# Shaping an antibody interface against Mini-ribonuclease 3

Our target was Mini-ribonuclease 3, an RNA-processing enzyme from Bacillota. The site was a mostly helical surface, with hydrophobic side chains set among many charged ones.

Here is the target: MEVDSKLSNTTALAYIGDAVYELYVREYVMERGGVRVDRINRMAISFVKADAQALAARGLMEDFLTEEELRLLKRARNHTRTSKPRGSTPIDYKLATGLEALVGYLYLSGNKERCDEVIARAIRLIEEGRE

And here is the starting antibody Fv: VH: QVQLVQSGAEVKKPGSSVKVSCKASGYTFTSSTISWVRQAPGQGLEYLGYIRVKSGKTNYNEKFKGRVTITADKSTSTAYMELSSLRSEDTAVYYCARERNQTAPGSAFDVWGQGTMVTVSS VL: DVVMTQSPLSLPVTLGQPASISCRSSQSARFTPDSFLLNWFQQRPGQSPRRLIYKASTLSSGVPDRFSGSGSGTDFTLKISRVEAEDVGVYYCMQNLLLPFTFGQGTKLEIK

Structure prediction before any mutation:
């Protein structure tokens, strides 16, 4: 039970983290894209799609995360089970899930400031990757 | 103590290049981003770009149209900024500044180098 | 590029009196619901810039508490509650939300 509950918890953490990450992205893009919903939606998709999140996850793992956060992201990545989504690689999907699990963990543990910092860094990494 | 120590003043002719060094001490160099900012005499501050030391990833202000190159040498804990095709309007003090990548998004430019005067005489 | 506009550009102040510097960004500096990536730097004559404030209102280590920052969205303010002689210099705001990072024009604070 307890070993398997950690694996189940990372899936549940990614479930919540997906919503938390997207909420922050939507607020971010609304302040830049004005009020046109079609423009805002296109901007938000560019940050939430799996290959963008995978790029962010790689950058975060390089030098931004604490040891505990890095271990959690890697654990969630390594334990992700899925059919390959269209338009992304299996590793990109696993990395994206790892990022979402980390976000979910920080959110549910009440560490709002660190949760915000991780998402903030992810968005910057995605924007830097477009240049 | 955390320090960024820059190379000395340089006088250059138009059309040449300059390479300014920024040696870091007192912290783990590979855990940081080094940014470059310049200040023309009597003028404000202008951002040039950065390097993330660990990955070597760079970003440059497009205003410089590919004239700026930022590098880092991990073995000497030193970042470099090279500006090519110099013009008289490139006369400025060039600063390096640290951004701590590992802690918070608001940690930009918490430590600055002493500045390097670059004079481009026509 | 995000344009940062400071006012006033020149600020003569009587020693011991308060000072206030305004910074407006052409785009919101809000990153998350609770954070703004807006910074204040002080440059004393002949010196490198020194960070005073980050995240709009957080005081940097070693900076006297007579300095404070406030604001949200596009409008930010640096305040000095009681100006001292050592406060002479140029003050810059900077946003670090969008690349390239951009500075305000600077506000020169002088003792009159």
């Amino acid at each position: 039970m307890e070993v398997d509950s950690k694996l189940s918890n990372t899936t549940a953490l990614a479930y919540i983290g997906d919503a938390v990450y997207e909420l922050y992205v939507r607020e971010y893009v609304m302040e830049r894209g004005g009020v046109r919903v079609d423009r805002i939606n296109r901007m938000a998709i560019s940050f939430v799609k799996a290959d963008a999140q995978a790029l962010a996850a790689r950058g975060l793992m390089e030098d931004f995360l604490t040891e505990e956060e890095l271990r959690l992201l890697k654990r969630a990545r390594n334990h992700t089970r899925t059919s390959k989504p269209r338009g992304s690689t299996p590793i990109d999907y696993k990395l994206a899930t790892g990022l979402e699990a980390l976000v979910g963990y920080l959110y549910l543990s009440g560490n709002k400031e660190r949760c915000d910092e991780v998402i903030a860094r992810a968005i910057r990494l995605i924007e830097e990757g477009r240049e | 103590q955390v320090q960024l120590v820059q190379s000395g003043a340089e006088v250059k002719k138009p059309g040449s290049s300059v390479k300014v060094s920024c040696k870091a001490s007192g912290y783990t160099f590979t855990s940081s981003t080094i940014s470059w900012v310049r200040q023309a005499p009597g003028q404000g501050l202008e951002y040039l770009g950065y390097i993330r030391v660990k990955s070597g990833k760079t970003n440059y202000n497009e205003k410089f149209k590919g004239r700026v190159t930022i590098t880092a040498d991990k073995s000497t804990s030193t970042a470099y900024m090279e500006l090519s095709s110099l013009r008289s309007e490139d006369t400025a003090v060039y600063y390096c500044a640290r951004e701590r990548n590992q802690t918070a998004p608001g940690s930009a430019f918490d430590v600055w180098g002493q500045g390097t005067m670059v004079t481009v005489s026509s | 590029d995000v344009v940062m506009t400071q006012s006033p550009l020149s600020l003569p102040v009587t020693l011991g009196q308060p000072a206030s510097i305004s910074c407006r960004s052409s785009q919101s500096a809000r990153f998350t619901p609770d954070s703004f990536l807006l910074n204040w730097f002080q440059q004393r004559p002949g010196q490198s810039p020194r960070r005073l404030i980050y995240k709009a209102s957080t005081l940097s280590s070693g900076v006297p508490d007579r300095f404070s920052g406030s604001g949200s969205g596009t409008d930010f303010t640096l305040k000095i509650s009681r100006v001292e002689a050592e406060d002479v210099g140029v003050y810059y705001c900077m946003q670090n939300l969008l690349l390239p990072f951009t500075f305000g024009q600077g506000t020169k604070l002088e003792i009159k």

I'll mark the binder's heavy and light chains with H: and L:, and leave target residues without a prefix. Numbering is sequential along each chain. Every structure and binding effect here was predicted, not measured, and may be mistaken. Each variant was built on the working design, the best so far, and compared with it.

## 1. H:S55E and L:L99F

I'd flag H:S55E with L:L99F as probably looser in predicted binding than the working design. H:S55, in CDR-H2, had hydrogen-bonded to E62, while L:L99, in CDR-L3, had rested against E128. The variant could not be placed reliably on the target. A glutamate beside E62 may have been repelled, but we cannot separate the two substitutions. Both were dropped.

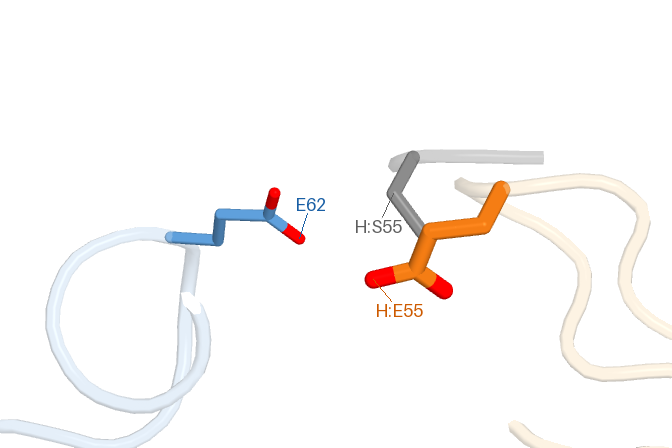
H:S55E beside E62, with the old side chain gray, the new one orange and the target blue. Each close-up shows one of several predicted models, with close polar atoms joined by dashes; the text counts only contacts that most of the models share.

## 2. H:S55R

H:S55R likely made the binder looser, according to the prediction. Again, no dependable complex emerged. Arginine could in principle pair with E62, so charge repulsion cannot explain both results. Perhaps this position needed a small hydrogen-bonding side chain. Serine stayed.

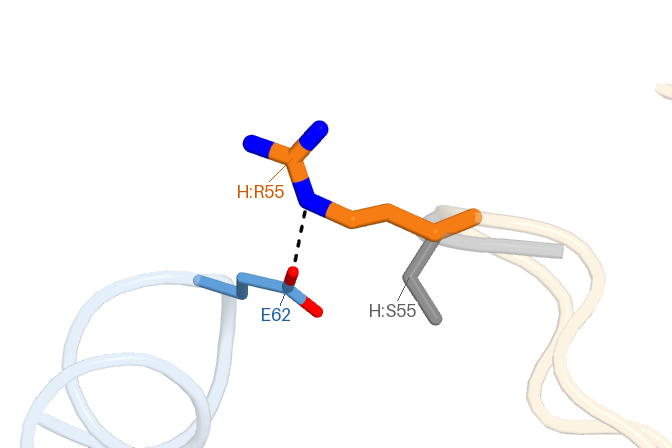
H:S55R beside target E62.

## 3. H:K57R and L:S35L

With H:K57R and L:S35L, the computed interface was likely better than the working design's. In CDR-H2, lysine had only grazed E128 and G129, whereas arginine formed a salt bridge with E128. In CDR-L1, serine had lacked a steady partner, whereas leucine lay against D116, although L:T32 and L:P33 each lost packing. Either arginine's broad charged group or leucine's added surface could have helped. Both were carried forward.

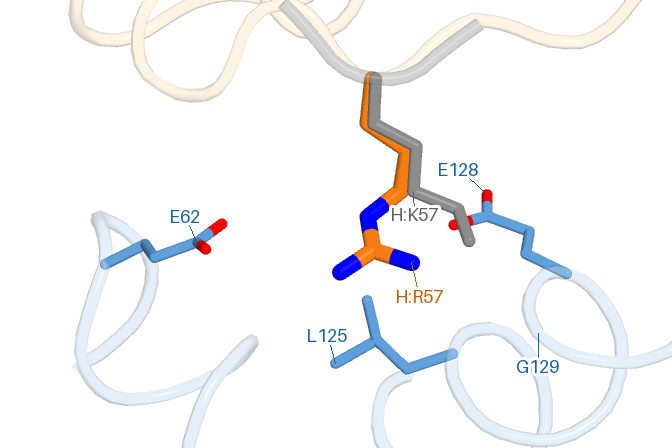
H:K57R with target E62, L125, E128 and G129.

## 4. H:E99W

For predicted binding, H:E99W was very harmful. This CDR-H3 glutamate had formed a salt bridge with R121, and with tryptophan the binder found no convincing placement. Removing a complementary charge while inserting a bulky ring plausibly disrupted the fit. Glutamate was retained.

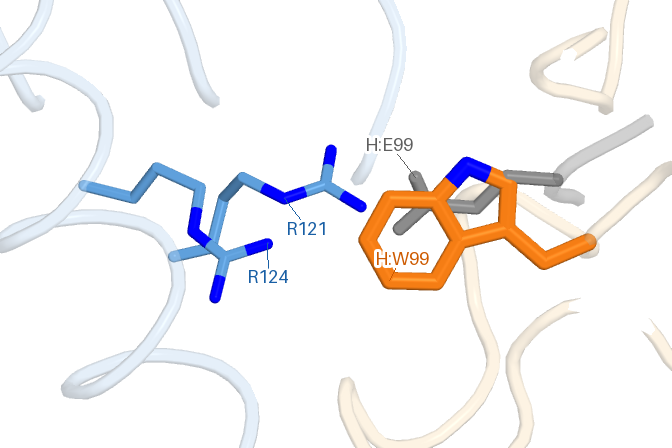
H:E99W with target R121 and R124.

## 5. H:Q102D and L:L97F

H:Q102D with L:L97F was likely a wash in the model. H:Q102, in CDR-H3, had hydrogen-bonded through its backbone to R114; the shorter aspartate merely brushed D63 and F64. In CDR-L3, leucine's contact with Y28 gave way to phenylalanine's with R32. Gains and losses may have cancelled, and neither substitution was kept.

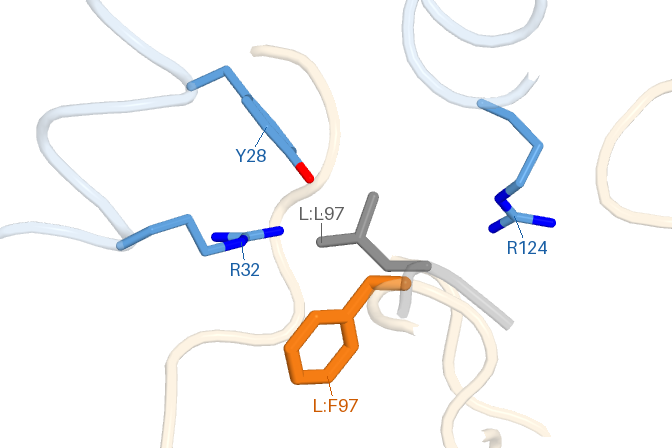
L:L97F with target Y28, R32 and R124.

## 6. H:A104L

I'd call H:A104L probably indistinguishable from the working design in predicted binding. Alanine in CDR-H3 had scarcely reached E117, and the longer leucine settled against it. But the H:Q102 backbone bond to R114 disappeared, as did the contact between L:P33 and E27. That looked like an even trade, and alanine stayed.

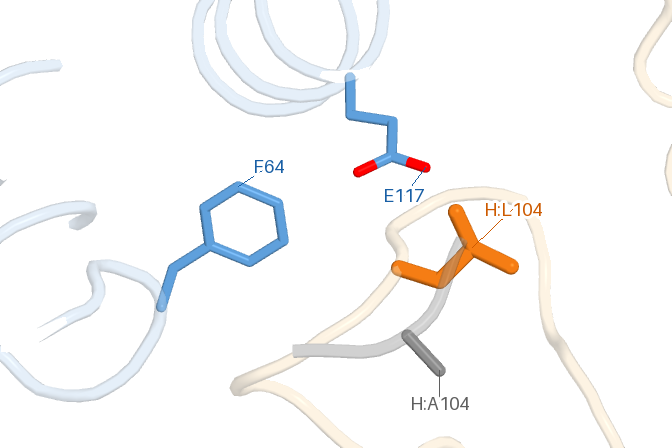
H:A104L with target F64 and E117, the old binder overlaid on the new pose.

## 7. L:S60D and L:F101Y

L:S60D with L:F101Y likely left modelled binding neither tighter nor looser. The CDR-L2 position had no lasting target contact as either serine or aspartate. In CDR-L3, tyrosine preserved the ring's packing against R124 and added a hydrogen bond to it. Such a bond may only repay the cost of displacing water. Neither substitution was adopted.

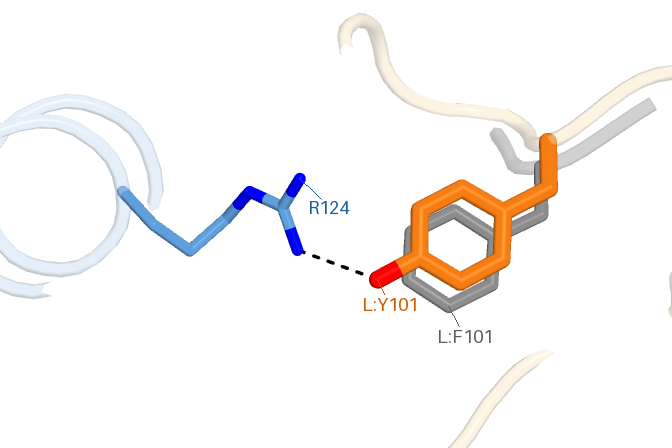
L:F101Y beside target R124.

## 8. L:L99T

With L:L99T, the computed interface was likely worse than the working design's. Leucine had by now been resting against R124; threonine managed only a glancing contact with E131, and L:F31 lost touch with Y24. Arginine's long side chain offers a packing surface, which the smaller, more polar threonine probably could not cover. Leucine remained.

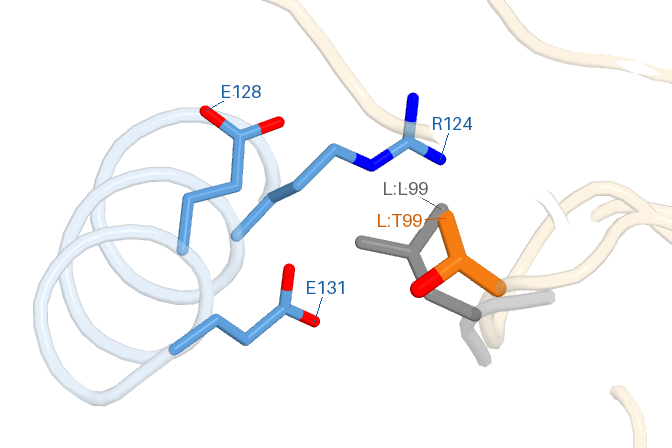
L:L99T with target R124, E128 and E131.

## 9. H:G106F

For predicted binding, H:G106F was highly beneficial. Glycine in CDR-H3 had made no steady contact, whereas phenylalanine lay across E117, A120 and R121. Notice their spacing: these residues share one face of a helix, where the small alanine plausibly left room for a ring between longer neighbors. Elsewhere, some contacts were lost, while H:Q102 gained a hydrogen bond to the backbone of target L65, and L:T32 one to D116. This became the working design.

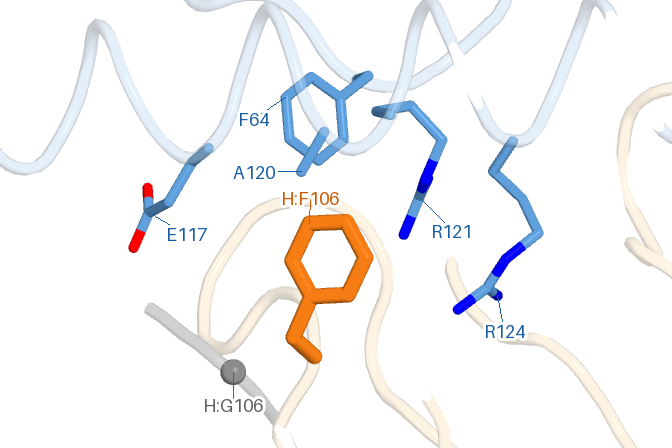
H:G106F with target F64, E117, A120, R121 and R124.

## 10. L:S28V and L:L99Y

L:S28V with L:L99Y was likely a setback for computed binding. In CDR-L1, valine kept serine's packing against E31 and backbone bond to R32 but, lacking a hydroxyl, lost the hydrogen bond to E31. Tyrosine touched E128 as well as leucine's partner R124. Meanwhile, H:R57 lost a salt bridge it had been making with E62. The missing polar contacts may have outweighed the added packing, though either substitution could be responsible. Both were discarded.

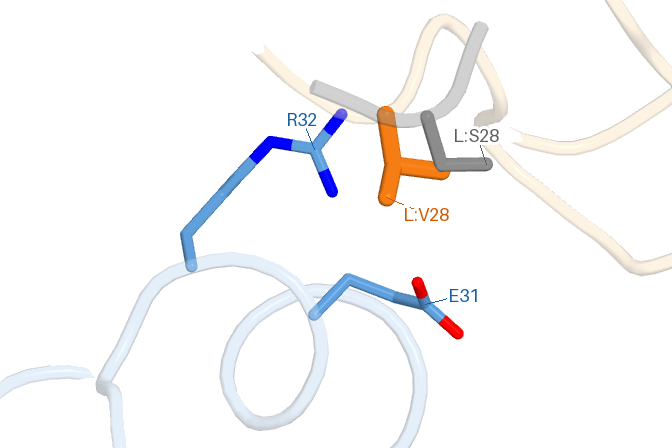
L:S28V with target E31 and R32.

## 11. L:T58N

I'd flag L:T58N as probably tighter in predicted binding than the working design. Neither threonine nor asparagine at this CDR-L2 position touched the target consistently. H:Q102 gained packing against D63, but the contacts did not really explain the result. The substitution was carried forward.

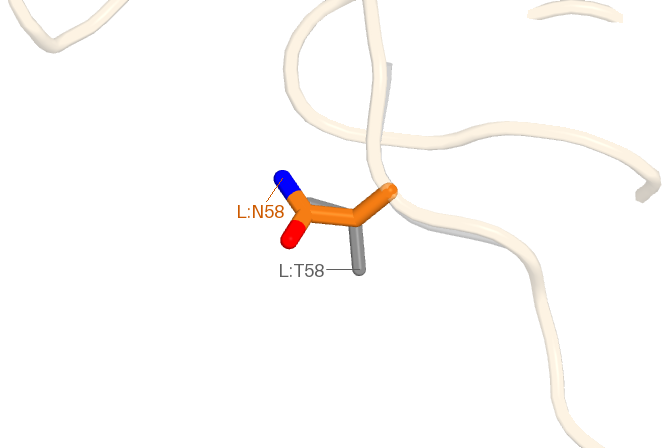
L:T58N, with no target residue near enough to draw.

## 12. L:F36I

L:F36I likely made the binder tighter in the model. Neither side chain at this CDR-L1 position engaged the target steadily. The only contact change brought L:D34 near the similarly charged D116, hardly an obvious benefit. An effect on loop shape was possible, but that is conjecture. Isoleucine joined the working design.

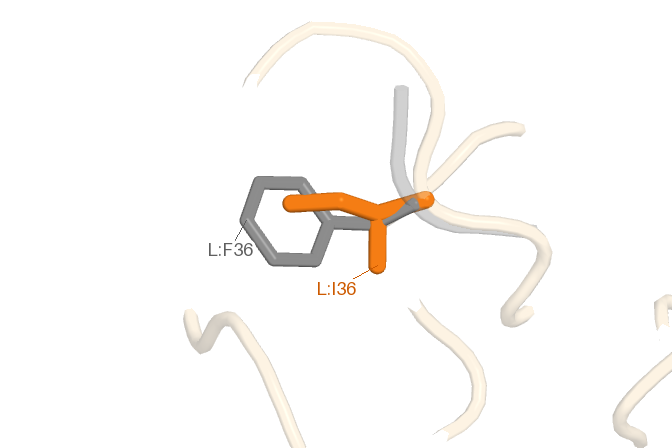
L:F36I, with no target residue within drawing range.

## 13. H:N101H and L:F31N

With H:N101H and L:F31N, the computed interface was likely far worse than the working design's. L:F31, in CDR-L1, had nestled among Y24, Y28, D116, I119, A120 and I123; asparagine retained only A120. In CDR-H3, histidine exchanged a hydrogen bond to D63 for packing and bonded to R121, while the salt bridge between H:E99 and R121 vanished. Uncovering a largely hydrophobic patch seemed costly, but the lost bridge could also have mattered. Neither substitution was kept.

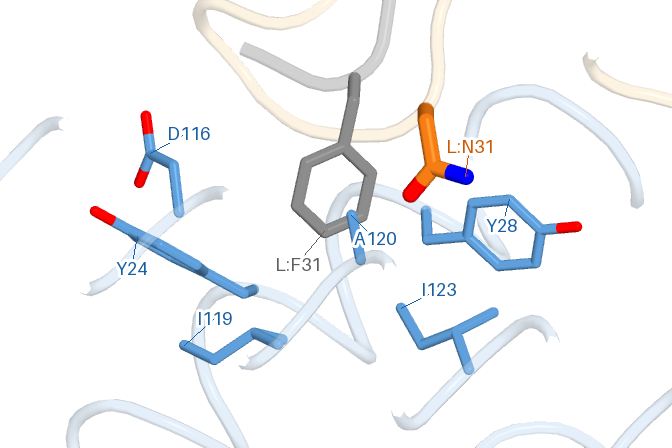
L:F31N with target Y24, Y28, D116, I119, A120 and I123.

## 14. H:F106Y

For predicted binding, H:F106Y was inconsequential. Tyrosine still covered E117, A120 and R121, and added hydrogen bonds to the side chain and backbone of R121. Elsewhere, H:K54 lost its bond to the E62 backbone, and L:L98 its contact with R32. The shared ring apparently supplied most of the benefit, and phenylalanine stayed.

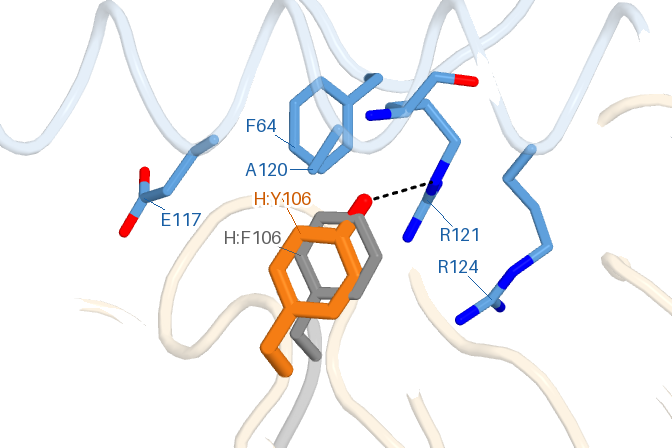
H:F106Y with target F64, E117, A120, R121 and R124.

## 15. L:F31P

L:F31P was likely a major setback for modelled binding. Phenylalanine had filled the patch around Y28, I119 and I123, whereas proline only skimmed Y24 and E27. This time the position changed alone, supporting the importance of the ring, although proline may also have distorted the loop. The substitution was rejected.

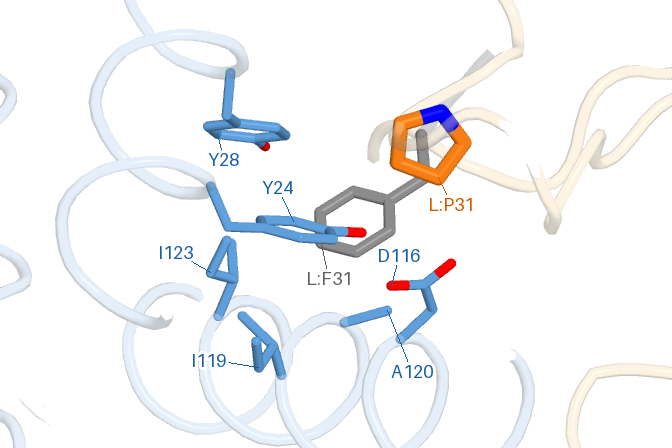
L:F31P with target Y24, Y28, D116, I119, A120 and I123.

## What this target wants from a binder

The best design was variant 12, carrying H:K57R, H:G106F, L:S35L, L:F36I and L:T58N. Its predicted binding was far better than the start's, and its interface was modelled with confidence.

Here is its sequence: VH: QVQLVQSGAEVKKPGSSVKVSCKASGYTFTSSTISWVRQAPGQGLEYLGYIRVKSGRTNYNEKFKGRVTITADKSTSTAYMELSSLRSEDTAVYYCARERNQTAPFSAFDVWGQGTMVTVSS VL: DVVMTQSPLSLPVTLGQPASISCRSSQSARFTPDLILLNWFQQRPGQSPRRLIYKASNLSSGVPDRFSGSGSGTDFTLKISRVEAEDVGVYYCMQNLLLPFTFGQGTKLEIK

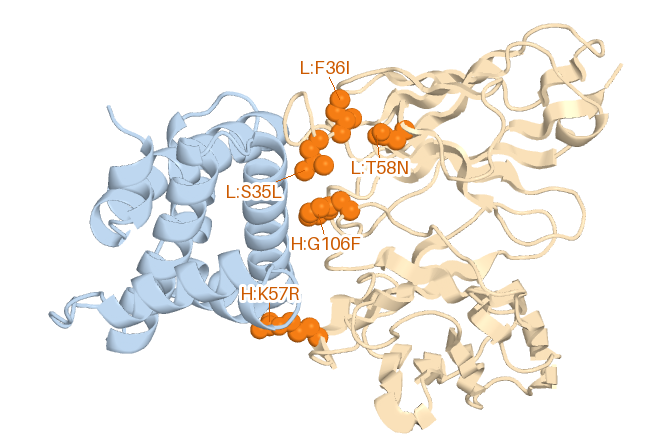
The whole final complex, with the target pale blue, the binder pale orange and side chains differing from the start as orange spheres.

So what should we take away? Above all, the predictions favored two aromatic anchors: phenylalanine at L:31 against the hydrophobic patch, and phenylalanine or tyrosine at H:106 across E117, A120 and R121. Around them, they favored glutamate at H:99 opposite R121, a small serine at H:55 beside E62, and leucine at L:99 against R124. H:R57 near the target's glutamates and L:L35 against D116 were favored as a pair, while L:N58 and L:I36 helped without steady target contact.

The predictions argued against stripping the ring from L:31, putting long charged residues at H:55, trading the H:99 charge for bulk, or making L:99 small and polar. Extra hydrogen bonds on rings that already packed well brought no clear gain; the largest predicted improvement came from placing a ring where there had been no side chain.